Engineer: The starting design is a 63-residue minibinder, and its target is a DUF5082 family protein from Bacillus, possibly just one domain of it.

Target: MIWEKTVLYGLQGTLLIKKQQLEQLKNCQTELEADKKEFDDSKDSIKKPELSPTTWQGSLADSFKNVRSDMKTAYNDICGKQLNEVFKQLKEKISSLNDDIDSLGKDISSLKTKIEKLEKEEREARR

Binder: MEEKLEEKAEELEDAYEDIVEIVEEGKEKDDDDDDLDDMLEDLKEIVRFAERIVRKVAEMFSI

This is the structural model for those sequences.
Amino acid sequence: MIWEKTVLYGLQGTLLIKKQQLEQLKNCQTELEADKKEFDDSKDSIKKPELSPTTWQGSLADSFKNVRSDMKTAYNDICGKQLNEVFKQLKEKISSLNDDIDSLGKDISSLKTKIEKLEKEEREARR
Amino acid sequence: MEEKLEEKAEELEDAYEDIVEIVEEGKEKDDDDDDLDDMLEDLKEIVRFAERIVRKVAEMFSI
Repeated sequence: MIWEKTVLYGLQGTLLIKKQQLEQLKNCQTELEADKKEFDDSKDSIKKPELSPTTWQGSLADSFKNVRSDMKTAYNDICGKQLNEVFKQLKEKISSLNDDIDSLGKDISSLKTKIEKLEKEEREARR
Repeated sequence: MEEKLEEKAEELEDAYEDIVEIVEEGKEKDDDDDDLDDMLEDLKEIVRFAERIVRKVAEMFSI
């Protein structure tokens, strides 16, 4: 019975840690979704303004256009490919934690029932 | 993926710094372009946004 109670305390501690991790990940998900929305609202800023061709000419205007194009490419890669992969991994981690929490809950319930049975058997044997 | 995201955020910041230099050089010829100043501020916020995302992804990996 000491072994079963020791295992129970370990499982309960692990469950609390998993629940804390789940809450932290859900908060990260919510914040990242808000950041993506703010980003999507700002995506046109890279395209504006166009340089006046009568004011800006030559290599300076060419450099500006090239650097803005590079910035747009990096920006779009972050917003699309990189963020999509982050959200995918975040969803997978949350699902894994939910499965762990469910499994621990079942193991804890089964072990509590075993402990209750063992305690009842000890009481009856002392009668 | 965290490394790739960080590389792209650095590319974005470097590009922003380059654009700032180009605009300041152009302003020596014509300093009356409020639209370019507004653009620089918007691009600065985009760089700050990318840095926030890098930090949040790093937080996610620590959990």

How does it sit?

Analyst: Both binder helices lie against a largely helical surface. The first runs along target residues from V86 through M71 to L60. The second returns past the target's W56, F39 and L32, forming salt bridges with D35 and E38. Every structure and outcome here is computed, with no binding measurements behind it.

Engineer: With that as the template, what do A15→W and R52→Y do?

Analyst: The mutant ranks about the same. Tryptophan extends alanine's contact with target M71 to V67, D70 and A74. Tyrosine trades arginine's salt bridges to target D35 and E38 for a hydrogen bond and packing with D35. Gain and loss may cancel.

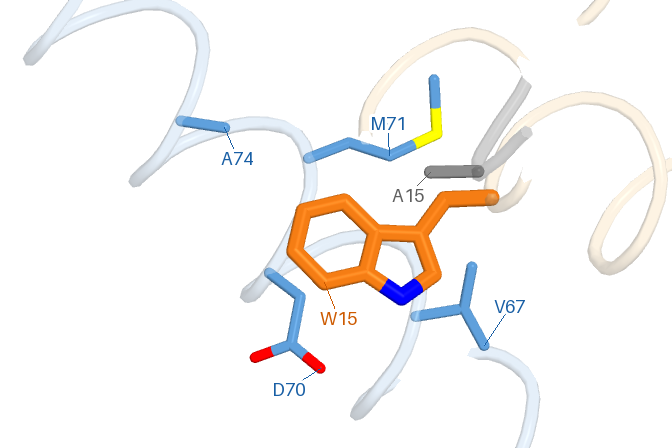
A15→W, with the old side chain in gray, the new in orange, and target V67, D70, M71 and A74 in blue. Throughout, dashed lines are the polar contacts of just the one model drawn; only those that persist from model to model count as bonds in the text.

Engineer: What about L12→S with F61→H?

Analyst: Predicted affinity decreases. Leucine in the first helix rests against target M71, A74 and Y75, whereas small, polar serine only grazes M71 and A74. Position 61 is peripheral with either ring, so the lost hydrophobic packing is the likelier cause.

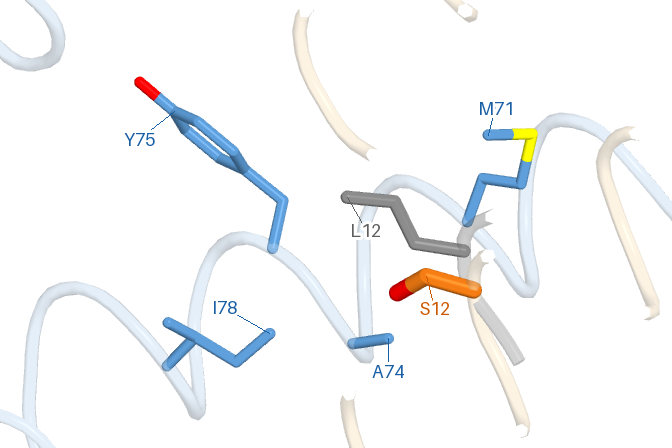
L12→S beside target M71, A74, Y75 and I78.

Engineer: And A15→S with E59→R?

Analyst: Predicted affinity is essentially unchanged. Serine keeps alanine's contact with target M71. In the second helix, a glutamate that skimmed target C28 becomes an arginine paired with E31. Such a salt bridge may earn little if exposed to water.

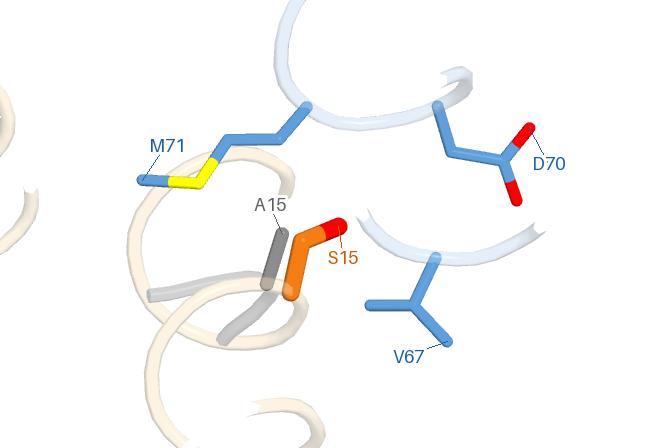
A15→S near target V67, D70 and M71.

Engineer: How do L5→V and L43→Y fare?

Analyst: They rank level with the template. The shorter valine keeps target Q82 but loses I78. Tyrosine preserves leucine's packing on target I46 and M71, and adds hydrogen bonds to R68 and the I46 backbone, possibly offsetting that loss.

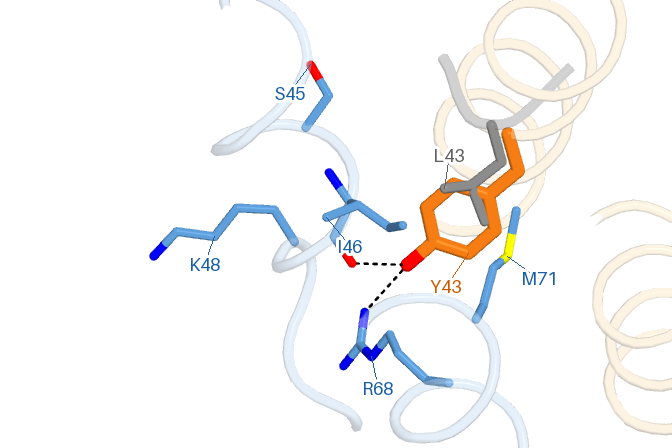
L43→Y among target I46, R68 and M71.

Engineer: Suppose the edits are L12→M and L43→Q.

Analyst: That mutant is predicted to bind worse. Methionine reaches the same target residues as leucine, M71, A74 and Y75. Glutamine hydrogen-bonds to the target's I46 backbone but gives up packing on I46 and M71. Since tyrosine keeps that packing and is tolerated, I suspect position 43 needs a nonpolar surface, though methionine could share the blame.

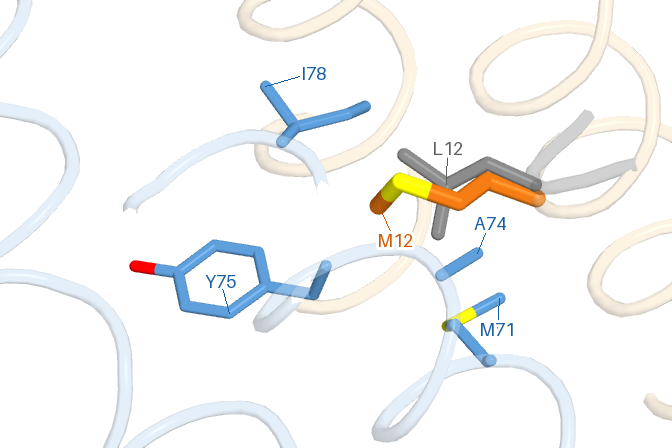
L12→M against target M71, A74 and Y75.

Engineer: What happens with M39→L and I46→A in the second helix?

Analyst: The ranking hardly moves. Leucine takes over methionine's contacts with target P49 and F64. Alanine loses the target's I46 but still meets Y75, so the larger side chain seems dispensable here.

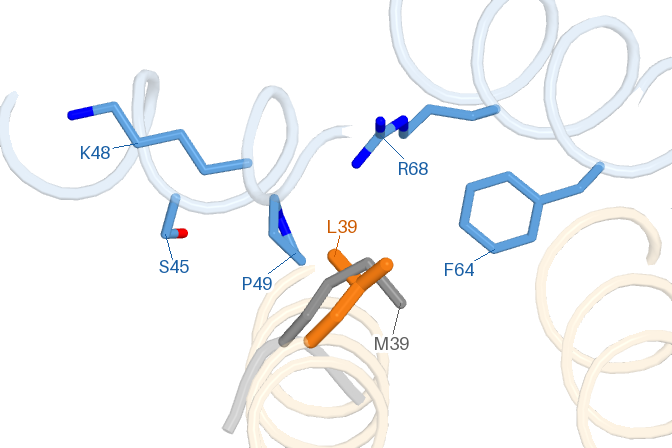
M39→L near target P49 and F64.

Engineer: And M1→V with L36→F?

Analyst: Predicted affinity holds about steady. At the binder's tip, valine adds target Q82 to methionine's E85 and V86. Phenylalanine spreads from leucine's partner, target W56, onto P49, L51 and F64, while binder V23 loses F64. The broader contact brings no net benefit in this pairing.

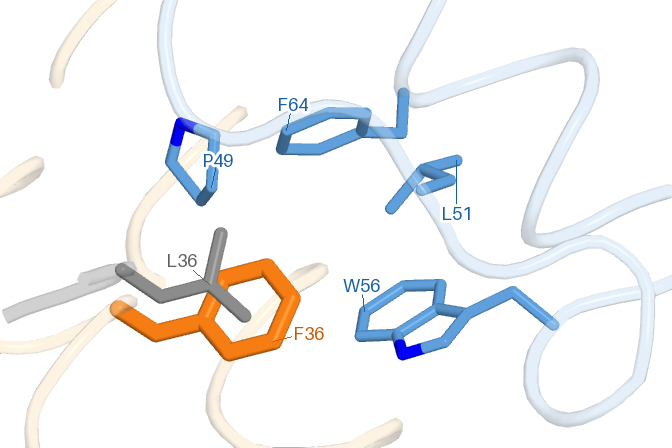
L36→F with target P49, L51, W56 and F64.

Engineer: Where do L12→E and G26→T land?

Analyst: They rank worse. Glutamate keeps target A74 and Y75 and hydrogen-bonds to the Y75 backbone, but loses M71 and puts a charge in a hydrophobic patch, which is probably costly. Threonine settles on target W56, which glycine only brushed, while nearby binder V23, E25 and D30 lose contacts. Either edit could contribute.

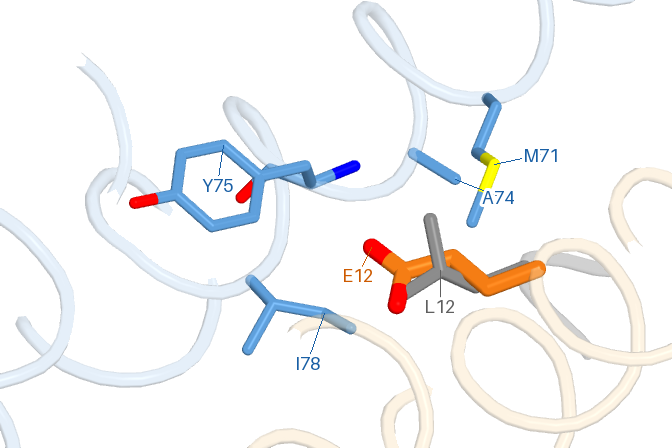
L12→E beside target M71, A74 and Y75.

Engineer: How about L12→Y with E25→F?

Analyst: There is no clear change in predicted affinity. Tyrosine loses target A74 but keeps M71 and Y75, and phenylalanine lies on target L60 as glutamate did. An aromatic ring can apparently supply the nonpolar bulk of leucine at 12.

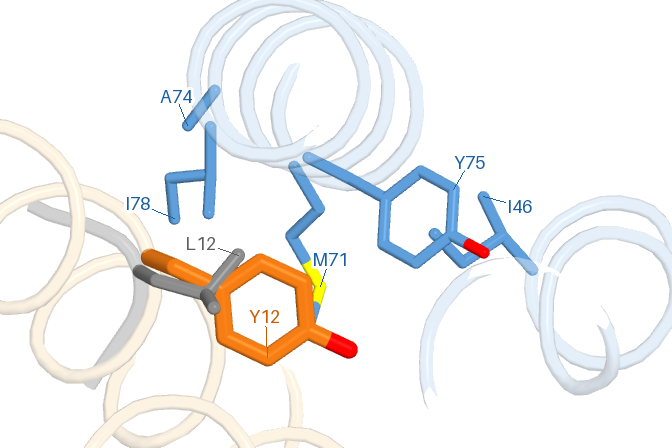
L12→Y among target M71, A74, Y75 and I78.

Engineer: What do A15→Y and I22→W do to the first helix?

Analyst: Predicted affinity is lower. Tyrosine adds target V67 and D70 to M71. Tryptophan keeps isoleucine's L60 and F64 on the target, swaps S63 for W56, and hydrogen-bonds to the L60 backbone. However, binder D18, V23 and E25 lose their packing. Position 15 tolerates a large ring in an earlier mutant, so crowding at 22 is the more plausible cause.

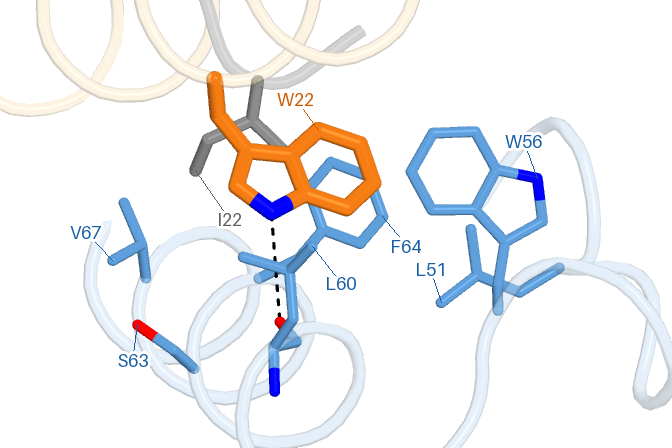
I22→W near target W56, L60, S63 and F64.

Engineer: And I53→Y with M60→F in the second helix?

Analyst: The pair ranks worse. Tyrosine adds target F39 and I78 to isoleucine's L32 and L83, and phenylalanine adds target L25, V86 and Q89 to methionine's L90. Binder K4 loses target Q82, but the contacts don't really explain the decline.

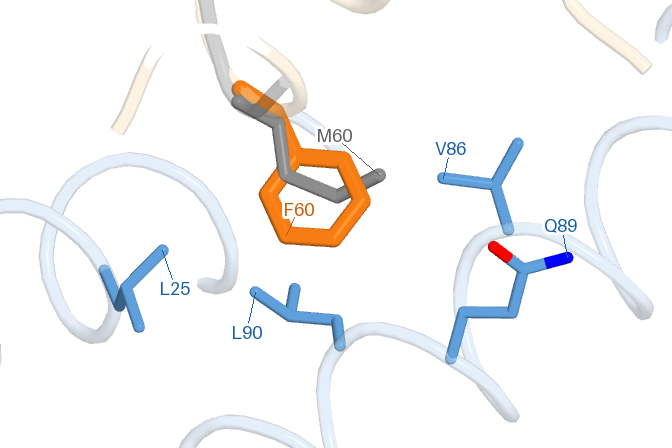
M60→F with target L25, V86, Q89 and L90.

Engineer: What if A9→V accompanies L36→F?

Analyst: Predicted affinity increases, and this mutant becomes the template. Valine in the first helix packs against target I78, which alanine scarcely reached. Phenylalanine again extends from target W56 to P49, L51 and F64. Because L36→F makes no difference alongside M1→V, the added hydrophobic contact at 9 may matter more, but neither edit appears alone.

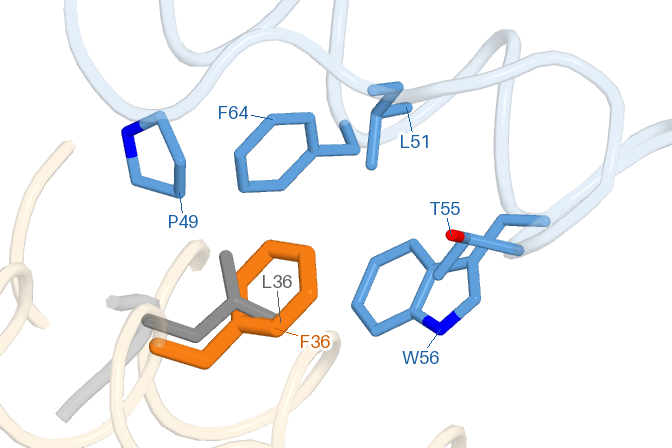
L36→F near target P49, L51, W56 and F64.

Engineer: On that template, what about F49→L and A50→P?

Analyst: The mutant is predicted to bind worse. Leucine still meets target E38 and F39, and proline still meets F39. But proline cannot donate a backbone hydrogen bond and may distort the helix. That would fit the losses elsewhere, with binder V9, L12 and I46 leaving target I78, A74 and F39, respectively.

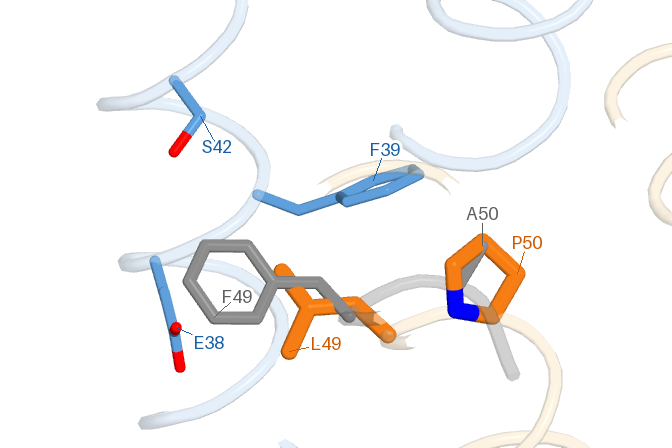
F49→L and A50→P beside target E38, F39 and S42.

Engineer: And L5→A with A50→M?

Analyst: This ranks far worse, and no reliable bound arrangement emerges, so the new contacts are unknown. In the template, leucine lies on target I78 and Q82, and alanine sits against target F39. Shrinking the first could remove support, and enlarging the second could cause a clash.

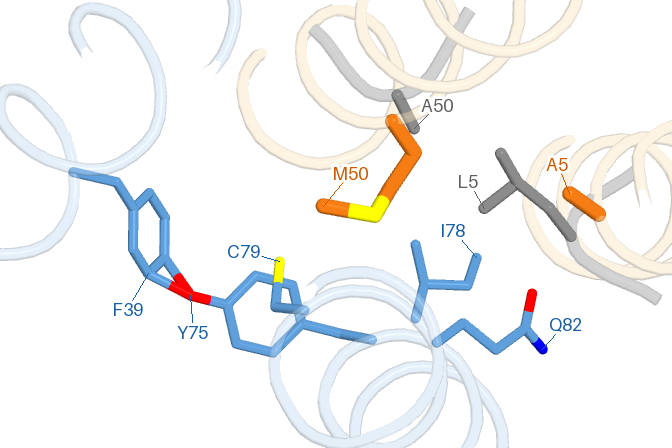
L5→A and A50→M with target F39, Y75, I78 and Q82.

Engineer: How do F36→T and M39→Y compare?

Analyst: They rank much like the template, which stays. Threonine gives up the ring's packing on target P49, L51, W56 and F64, retaining only a glancing touch on L51. Tyrosine keeps target F64 but loses methionine's K48 and P49. Losing so much without penalty suggests that packing near this target loop is not decisive.

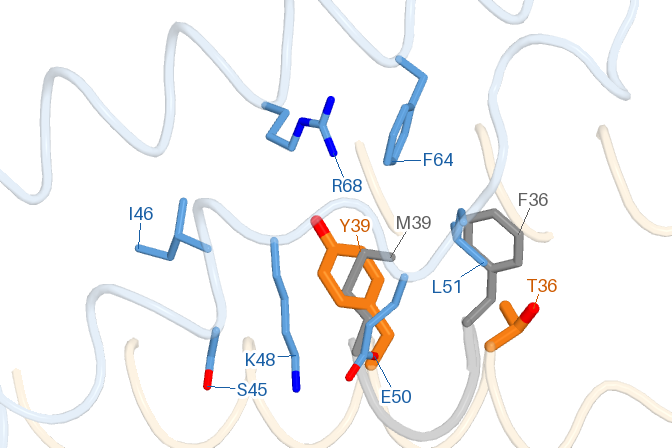
F36→T and M39→Y near target K48, L51 and F64.

Engineer: What comes of G26→A and F61→E?

Analyst: Predicted affinity is higher, so both edits enter the template. Alanine's methyl group rests on target W56, which glycine only skirted, and alanine also favors a helix. Position 61 stays peripheral, with glutamate grazing target K93 where phenylalanine grazed Q89, perhaps adding weak charge attraction. Binder K56 also gains packing on target C28 and E31. The credit can't be divided between the edits.

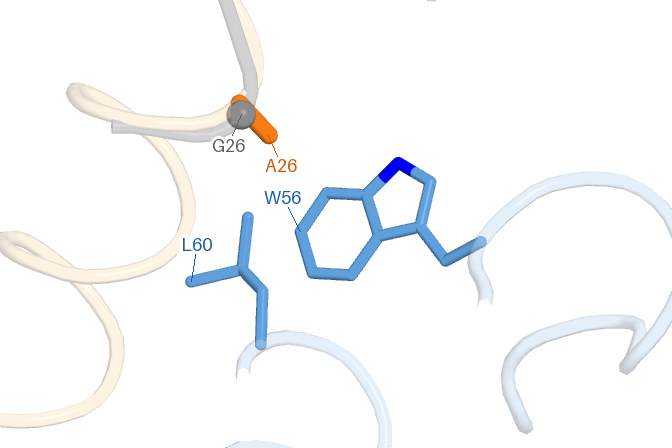
G26→A beside target W56 and L60.

Engineer: Which design is best overall?

Analyst: That one, carrying A9→V, G26→A, L36→F and F61→E. It ranks far better than the start, and its interface is predicted with confidence.

Final binder: MEEKLEEKVEELEDAYEDIVEIVEEAKEKDDDDDDFDDMLEDLKEIVRFAERIVRKVAEMESI

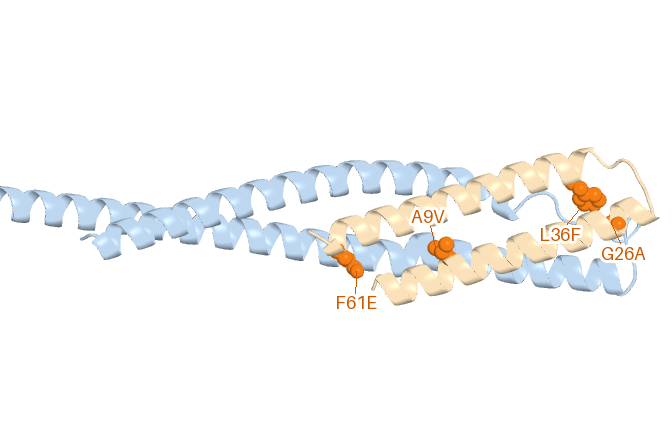
The final complex, with the target in pale blue, the binder in pale orange and the changed side chains as orange spheres.

Engineer: So what does this target want from a binder?

Analyst: The predictions favor a hydrophobic face across both helices, though paired edits make each position's preference an inference. On the first helix, that means L5 and V9 against target I78, leucine or tyrosine at 12 against target M71 and Y75, isoleucine at 22 by target L60 and F64, and alanine at 26 on target W56.

On the second, they favor nonpolar bulk at 43 against target I46 and M71, and alanine at 50 beside target F39. Binder F49, I53 and M60 continue the packing onto target F39, L32 and L90. Binder R52 and K56 complement the target's acidic E31, D35 and E38, and glutamate suits the edge at 61. Binder positions 15, 36, 39 and 46 look more forgiving.

The predictions argue against serine or glutamate at 12, glutamine at 43, proline or methionine at 50, and large rings at 22 or at 53 and 60 together. They favor modest nonpolar additions where a side chain falls just short of the target.